# Tuning a nanobody against a DUF1440 protein

The starting design was a nanobody modelled against a DUF1440 domain-containing protein from Actinomycetes. Every structure and binding outcome described here was computed, not measured.

Target sequence: MSDHATMSELLHRPSRPSRSGLAGTVSAGLIAGVLATMAKGRAEAWLQPVAERVWPPTDAEKRVPGADPADHPENMPPSEIAERAVTAVDRDEADDADLVGAVGAQLHWGMGLGFAAAYAVAAGRYPRLRFGLGAPAGLALYAATHGSTLPMAGLQPRPWKMPPAAVAWEVGSHVVYGMALEALLRQQARYTR

Starting nanobody: QVQLQESGGGLVQAGGSLRLSCAASGYTGSISSDGWYRQAPGKEREFVAAISWNGRTNYADSVKGRFTISRDNAKNTVYLQMNSLKPEDTAVYYCAALVYGDGYKEYWGQGTQVTVSS

The two are predicted to dock like this:
Amino acid sequence: MSDHATMSELLHRPSRPSRSGLAGTVSAGLIAGVLATMAKGRAEAWLQPVAERVWPPTDAEKRVPGADPADHPENMPPSEIAERAVTAVDRDEADDADLVGAVGAQLHWGMGLGFAAAYAVAAGRYPRLRFGLGAPAGLALYAATHGSTLPMAGLQPRPWKMPPAAVAWEVGSHVVYGMALEALLRQQARYTR
Amino acid sequence: QVQLQESGGGLVQAGGSLRLSCAASGYTGSISSDGWYRQAPGKEREFVAAISWNGRTNYADSVKGRFTISRDNAKNTVYLQMNSLKPEDTAVYYCAALVYGDGYKEYWGQGTQVTVSS
Repeated sequence: MSDHATMSELLHRPSRPSRSGLAGTVSAGLIAGVLATMAKGRAEAWLQPVAERVWPPTDAEKRVPGADPADHPENMPPSEIAERAVTAVDRDEADDADLVGAVGAQLHWGMGLGFAAAYAVAAGRYPRLRFGLGAPAGLALYAATHGSTLPMAGLQPRPWKMPPAAVAWEVGSHVVYGMALEALLRQQARYTR
Repeated sequence: QVQLQESGGGLVQAGGSLRLSCAASGYTGSISSDGWYRQAPGKEREFVAAISWNGRTNYADSVKGRFTISRDNAKNTVYLQMNSLKPEDTAVYYCAALVYGDGYKEYWGQGTQVTVSS
């Protein structure tokens, strides 16, 4: 048998890029990021009512920024960022709830996909970051956002000033995100060795 | 100890305006939010408006567009500007503060009567 691939083999051979290439790594991160962001949303929807049964929030606690995505989605950081950004461009457009909602959704997905791409690149350079099946990556995202940048920007309180149920479902959803992201990246890596 | 005192209530014609004030004293700990609630005779107390420490506001659907909550941090005072008042707005209005210290605590004023005549 010849070492040359036949024309049929060349036309049907999967054209998968190497994971060592920057473009391939970013693409793998974005694909995994879509699914991990969906998994995080599912986890939030399930974890929030569970955590709230253990630590029932008061009516006032549910209105704390970031505390209640189910009943107060307008108080969540992506919605607040969207409102501030639209106001900065055009105050009259800030009253358009459909526009602010669309911008907030884009920011939410952009953050999930952006972190996933950054994690894929960083984990390629520093394989130790992949330790713990992705849970540490999810916790690092939680610490970098809800533990620091979001409170510093005035978008929600620091975690110790959040209602306890909100800390629980938020940490849990970020762990799910990190684990889903890492699992999907590992699955993709099997095709590019 | 935190004490809240409402003022500015009274009798007003339908379509009129009132401005409620809630002055806080004895503050300790971190204020998470200030809010207004109301209770009409024979009804449960209901949420009206809140303002969080970062300036985020929330309104009940029944008052959205007519009422505006604001806060003056220098005076430790929260305001409720009530415009386009309706007889259905007749109630005792209470201010409340959610304060974080050793856990969350809610503090309530004694209330101020608002009566809207036809």

Residues are numbered sequentially along each chain, without an antibody numbering scheme.

The nanobody sat across target helices and loops. Its framework residues Y37 and F47 met target R63, while L98 in CDR3 lay against target A60 and E61. In CDR2, R56 and N58 hydrogen-bonded to target E74 and N75, and R56 formed a salt bridge with target E83. The target loop from G154 to P163 met the nanobody's S30, W53, N54, Y100 and Y104.

Each step below was made from, and compared with, the best design so far, called the reference.

## 1. Positions 52 and 53

S to T at position 52 and W to Y at position 53 were predicted to impair binding severely. The serine had rested on target P65, and the tryptophan on target G154, Q156 and P157. Although both substitutions were conservative, the variant could not be placed reliably, leaving the cause unclear.

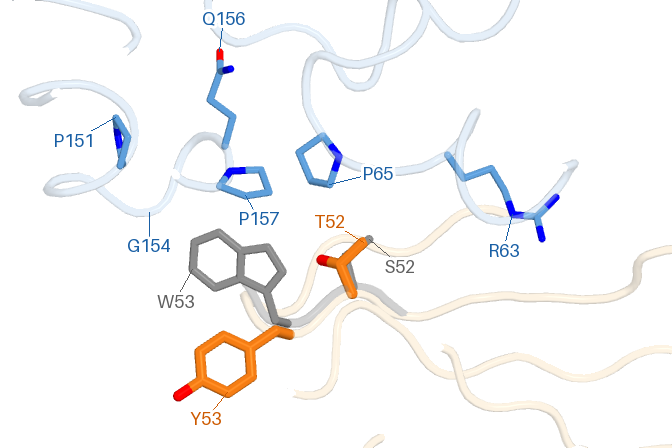
Y53 and T52 (orange) and the old side chains (gray), overlaid on the reference pose near target P65, Q156 and P157 (blue). These views use one predicted model apiece and draw its polar contacts as dashes; only those that persist from model to model count as bonds in the text.

## 2. Positions 50, 53 and 104

A to L at position 50, W to F at position 53 and Y to R at position 104 were strongly favored by the calculation, and all three entered the reference. Alanine had only grazed target R63, whereas leucine packed against both A60 and R63, plausibly filling a gap. Phenylalanine kept target Q156 and P157 and traded G154 for P65, so it touched two prolines, which pack well with aromatic rings.

Arginine made no lasting contact, giving up tyrosine's hold on target E61, K161 and P163. No single substitution could be credited.

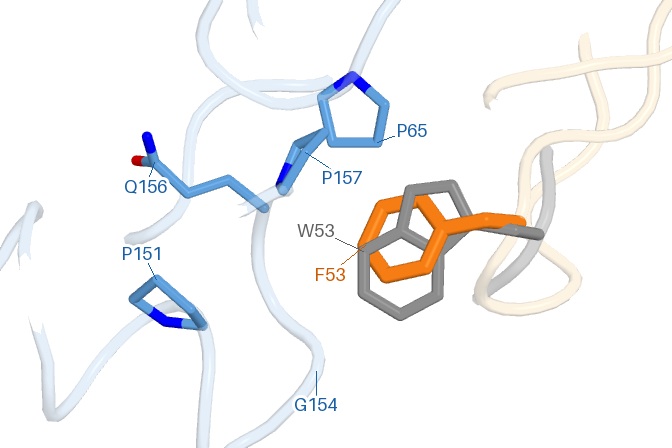
W to F at position 53, beside target P65, Q156 and P157.

## 3. Positions 54, 98 and 100

The calculation strongly disfavored N to F at position 54, L to M at position 98 and Y to K at position 100. No dependable pose emerged. Phenylalanine could not supply asparagine's hydrogen bonds to target E80 and the G154 backbone, and lysine may have been repelled by target K161, where tyrosine had rested.

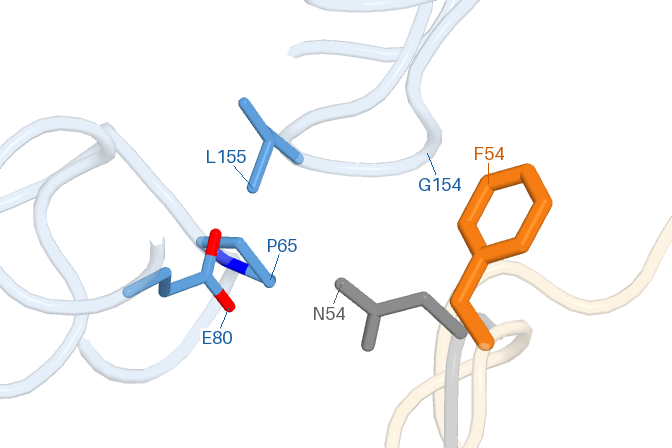
N to F at position 54, overlaid on the reference pose near target E80 and G154.

## 4. Positions 53, 105 and 106

F to S at position 53, K to E at position 105 and E to D at position 106 were predicted to weaken binding. Serine lost the ring's packing on target P65, Q156 and P157, and the nanobody shifted. Position 105 had no stable contact before or after. The new aspartate kept a hydrogen bond to target T58 but lay near the like charge of target E61.

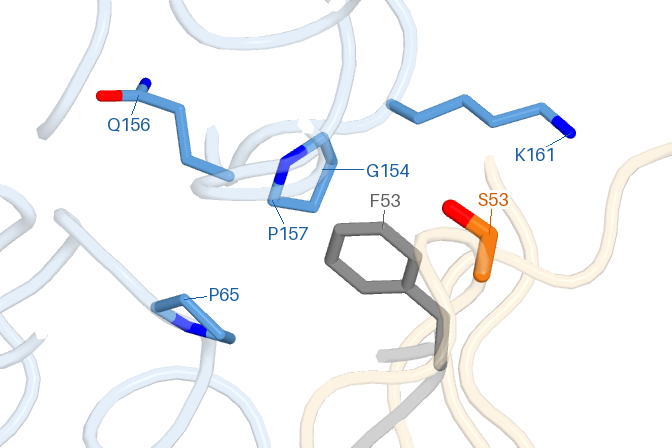
F to S at position 53, with target P65, P157 and K161.

## 5. Positions 30 and 58

S to W at position 30 and N to Q at position 58 were predicted to improve binding, and both were carried forward. Tryptophan gave up serine's hydrogen bond to target K161 but spread across both P157 and K161. Glutamine, one carbon longer than asparagine, kept the bond to target N75 and added hydrogen bonds to target R63, including its backbone. Either gain could have contributed.

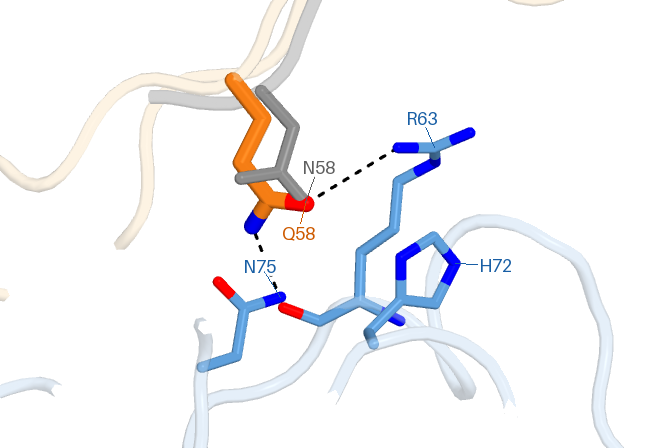
N to Q at position 58, among target R63, H72 and N75.

## 6. Positions 50 and 100

With L to Y at position 50 and Y to K at position 100, binding was predicted to weaken sharply. The model found no convincing placement. Tyrosine may have been too bulky for leucine's spot against target A60 and R63, and lysine again brought positive charge toward target K161.

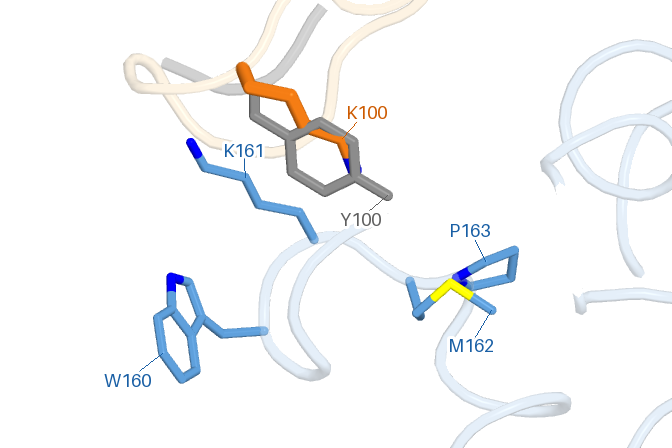
Y to K at position 100, superimposed on the reference pose by target W160, K161 and M162.

## 7. Positions 56 and 100

R to N at position 56 and Y to L at position 100 were disfavored by the calculation. Arginine had hydrogen-bonded to target N75 and the E74 backbone and paired with E83, whereas the shorter, neutral asparagine bonded only to target E80. Leucine still touched target K161, so the visible losses lay at position 56, though the missing ring may also have mattered.

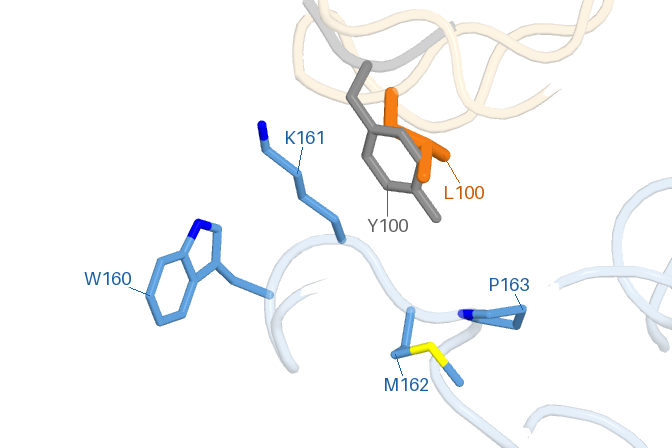
Y to L at position 100, next to target W160, K161 and M162.

## 8. Positions 50 and 54

L to A at position 50 and N to S at position 54 were predicted to impair binding greatly. The variant had no trustworthy pose. Alanine presumably surrendered packing on target A60 and R63, but the starting design had docked with it. That raised the possibility that serine also hurt, by falling short of the target G154 backbone.

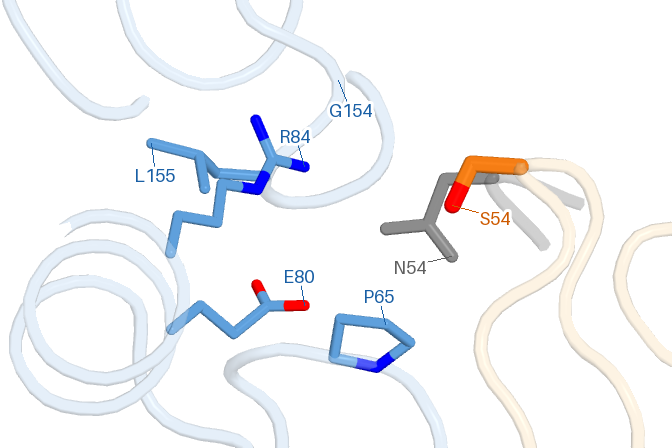
N to S at position 54, laid onto the reference pose near target E80, G154 and L155.

## 9. Positions 30, 54 and 106

The calculation heavily disfavored W to Q at position 30, N to M at position 54 and E to T at position 106. The old residues had engaged target P157 and K161, the G154 backbone, and T58, respectively. Methionine cannot donate asparagine's hydrogen bond, but without a reliable pose this was only one possible explanation.

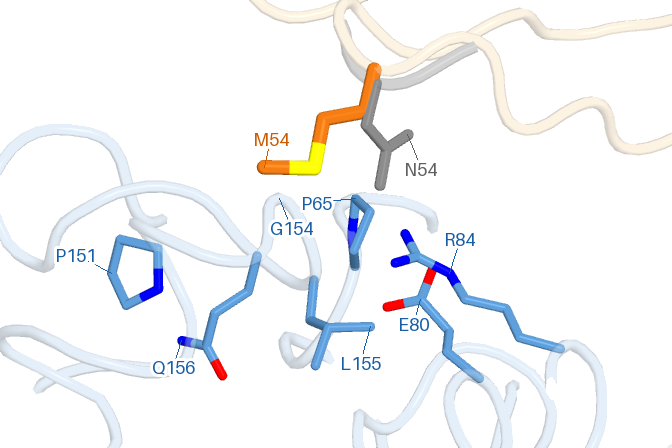
N to M at position 54, overlaid on the reference pose beside target E80, G154 and L155.

## 10. Positions 50 and 98

L to V at position 50 and L to I at position 98 were predicted to weaken binding substantially. Isoleucine preserved the contacts with target A60 and E61. Valine still touched target R63 but no longer reached A60, and the nanobody's Q58 lost its packing and backbone hydrogen bond with target R63. Shortening one side chain may therefore have loosened its neighbor too.

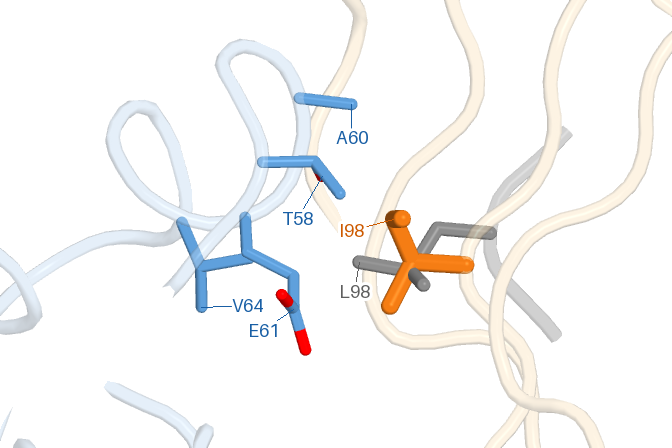
L to I at position 98, facing target A60, E61 and V64.

## 11. Positions 32 and 53

S to Y at position 32 and F to V at position 53 were strongly disfavored by the calculation. Serine had only brushed target V64, while phenylalanine had covered target P65, Q156 and P157. Valine was probably too small to replace the ring, although the pose was too uncertain to judge either new side chain.

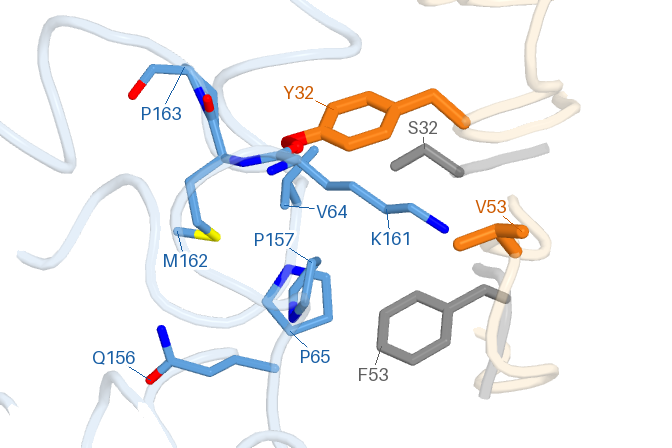
S to Y at position 32 and F to V at position 53, with target V64, P65 and P157.

## 12. Positions 50, 53 and 106

Together, L to E at position 50, F to T at position 53 and E to H at position 106 were predicted to impair binding severely. No credible docking resulted. Two hydrophobic contacts had turned polar, and such groups are costly to strip of water. The hydrogen bond to target T58 may have suffered as well.

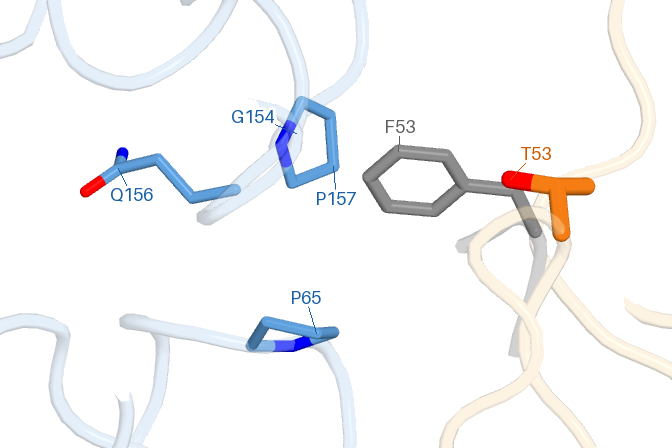
F to T at position 53, superimposed on the reference pose near target P65, Q156 and P157.

## 13. Positions 33 and 53

The calculation strongly disfavored S to V at position 33 with F to I at position 53. Valine gained packing on target V64, but isoleucine made no lasting contact, and the nanobody's W30 lost target P157. Hydrophobicity alone seemed insufficient at position 53, where a branched chain did not reproduce the flat ring's contacts.

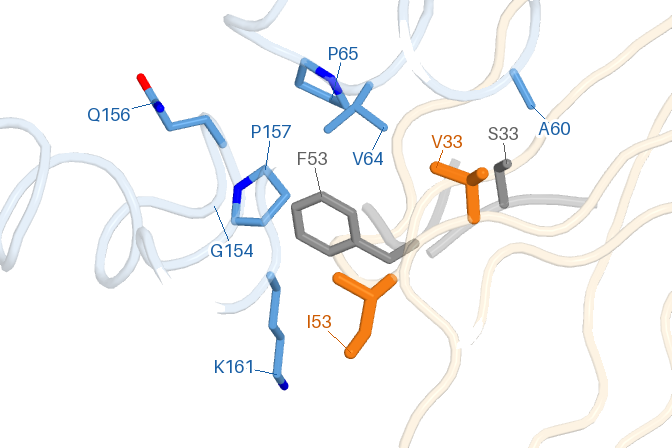
F to I at position 53 and S to V at position 33, near target V64, P65 and P157.

## 14. Positions 56 and 58

R to K at position 56 and Q to N at position 58 left predicted binding about the same, so the reference stood. Lysine kept the bond to the target E74 backbone, lost the one to N75, and formed salt bridges with both E80 and E83. Asparagine dropped the hydrogen bonds to target R63. The effects may have cancelled, or each may have been small.

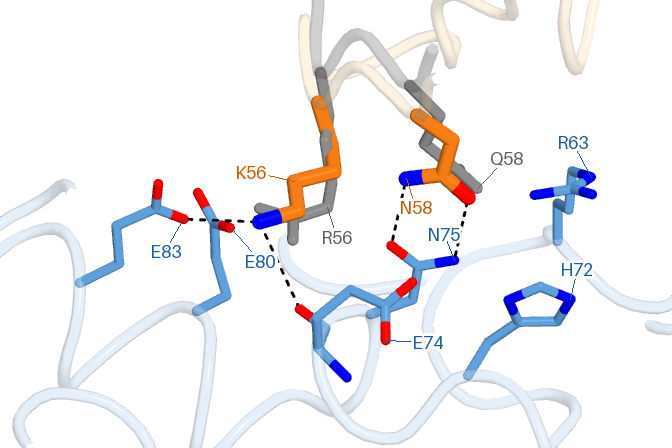
R to K at position 56 and Q to N at position 58, with target R63, E74, N75, E80 and E83.

## 15. Positions 50 and 58

Binding was predicted to weaken greatly after L to V at position 50 and Q to Y at position 58. The variant's placement was unresolved. Both old side chains had touched target R63, so shrinking one and swapping the other's amide for a bulky ring plausibly disrupted that shared site.

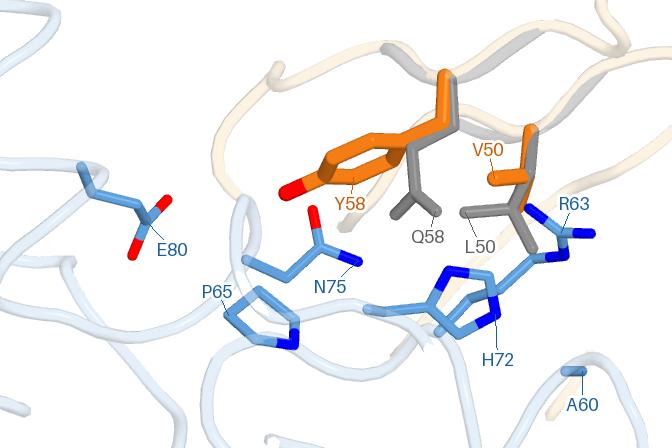
Q to Y at position 58 and L to V at position 50, laid onto the reference pose by target A60, R63 and N75.

## 16. Positions 58 and 104

Q to N at position 58 and R to Y at position 104, both returns to starting residues, were predicted to impair binding. Asparagine again lost the hydrogen bonds to target R63. Arginine, unengaged in step 2, formed a salt bridge with target E61 in the current reference, and tyrosine exchanged this for contacts with target K161. Since asparagine had been tolerated in step 14, albeit with another partner, the lost charge pair seemed the likelier cause.

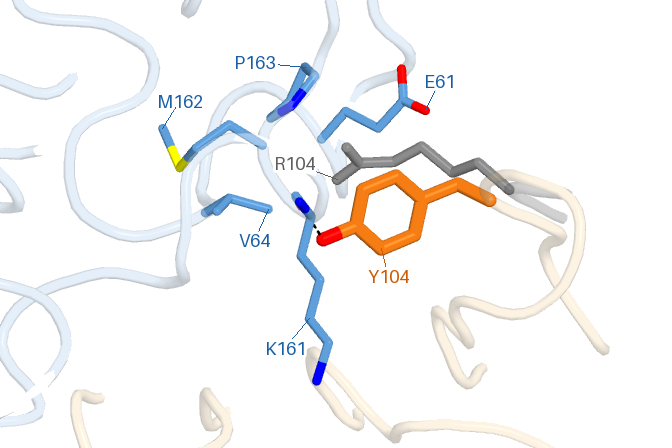
R to Y at position 104, beside target E61, K161 and P163.

## 17. Positions 53 and 104

F to M at position 53 and R to N at position 104 were heavily disfavored by the calculation. Flexible methionine did not settle on the target prolines, and asparagine only skimmed target E61 and P164, with no charge to offer. The nanobody's R56 also lost its links to target E74 and E83.

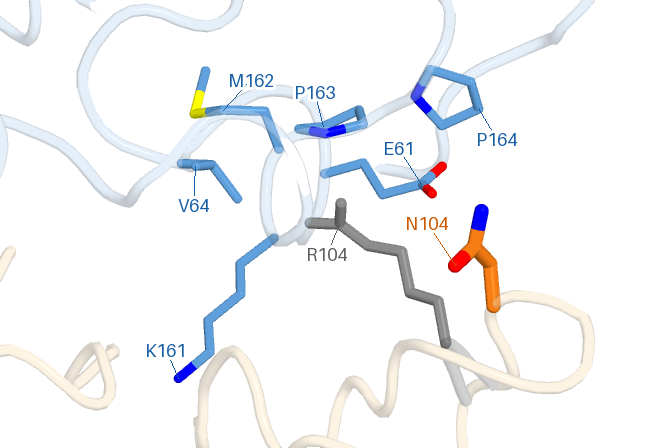
R to N at position 104, with target E61, K161 and P164.

## 18. Positions 32 and 56

S to F at position 32 and R to L at position 56 made little difference to predicted binding, and neither was kept. Phenylalanine turned a marginal contact into packing on target V64, P157 and K161. Leucine rested on target N75 but forfeited arginine's hydrogen bonds and salt bridge. The new packing may have offset that loss.

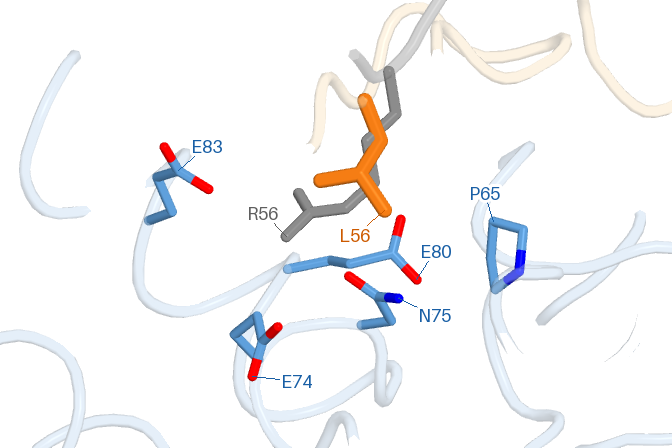
R to L at position 56, among target E74, N75, E80 and E83.

## The final design

The best design was the one from step 5, with W30, L50, F53, Q58 and R104. It had a confidently modelled interface, and its substitutions together were predicted to strengthen binding greatly over the start.

Final nanobody: QVQLQESGGGLVQAGGSLRLSCAASGYTGWISSDGWYRQAPGKEREFVALISFNGRTQYADSVKGRFTISRDNAKNTVYLQMNSLKPEDTAVYYCAALVYGDGRKEYWGQGTQVTVSS

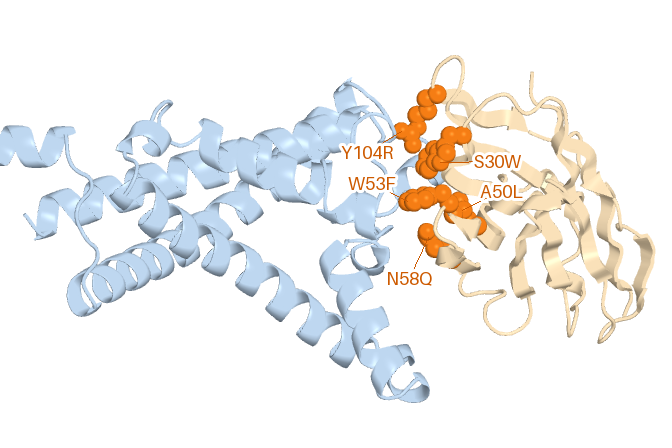
The final complex, with the target pale blue, the nanobody pale orange and the side chains that differ from the start as orange spheres.

## What this target wants from a binder

Every step combined substitutions, so preferences at single positions are inferences. The predictions favored leucine at position 50 against target A60 and R63, and phenylalanine at position 53 against target P65, Q156 and P157. Around these, the favored design packed tryptophan at position 30 and tyrosine at position 100 on target K161, and leucine at position 98 on target A60 and E61. The framework's Y37 and F47 also made contacts but were never varied.

For polar contacts, the calculation favored asparagine at position 54 for the target G154 backbone, an amide at position 58 for target R63 and N75, and arginine at position 104 for target E61. A long, positive side chain at position 56 suited target E80 and E83, although leucine was tolerated alongside phenylalanine at position 32.

The predictions argued against non-aromatic residues at position 53, smaller, bulkier or charged ones at position 50, replacing asparagine at position 54, and lysine at position 100. Even conservative pairs of substitutions were sometimes strongly disfavored, suggesting that side-chain shape mattered here as well as chemical class.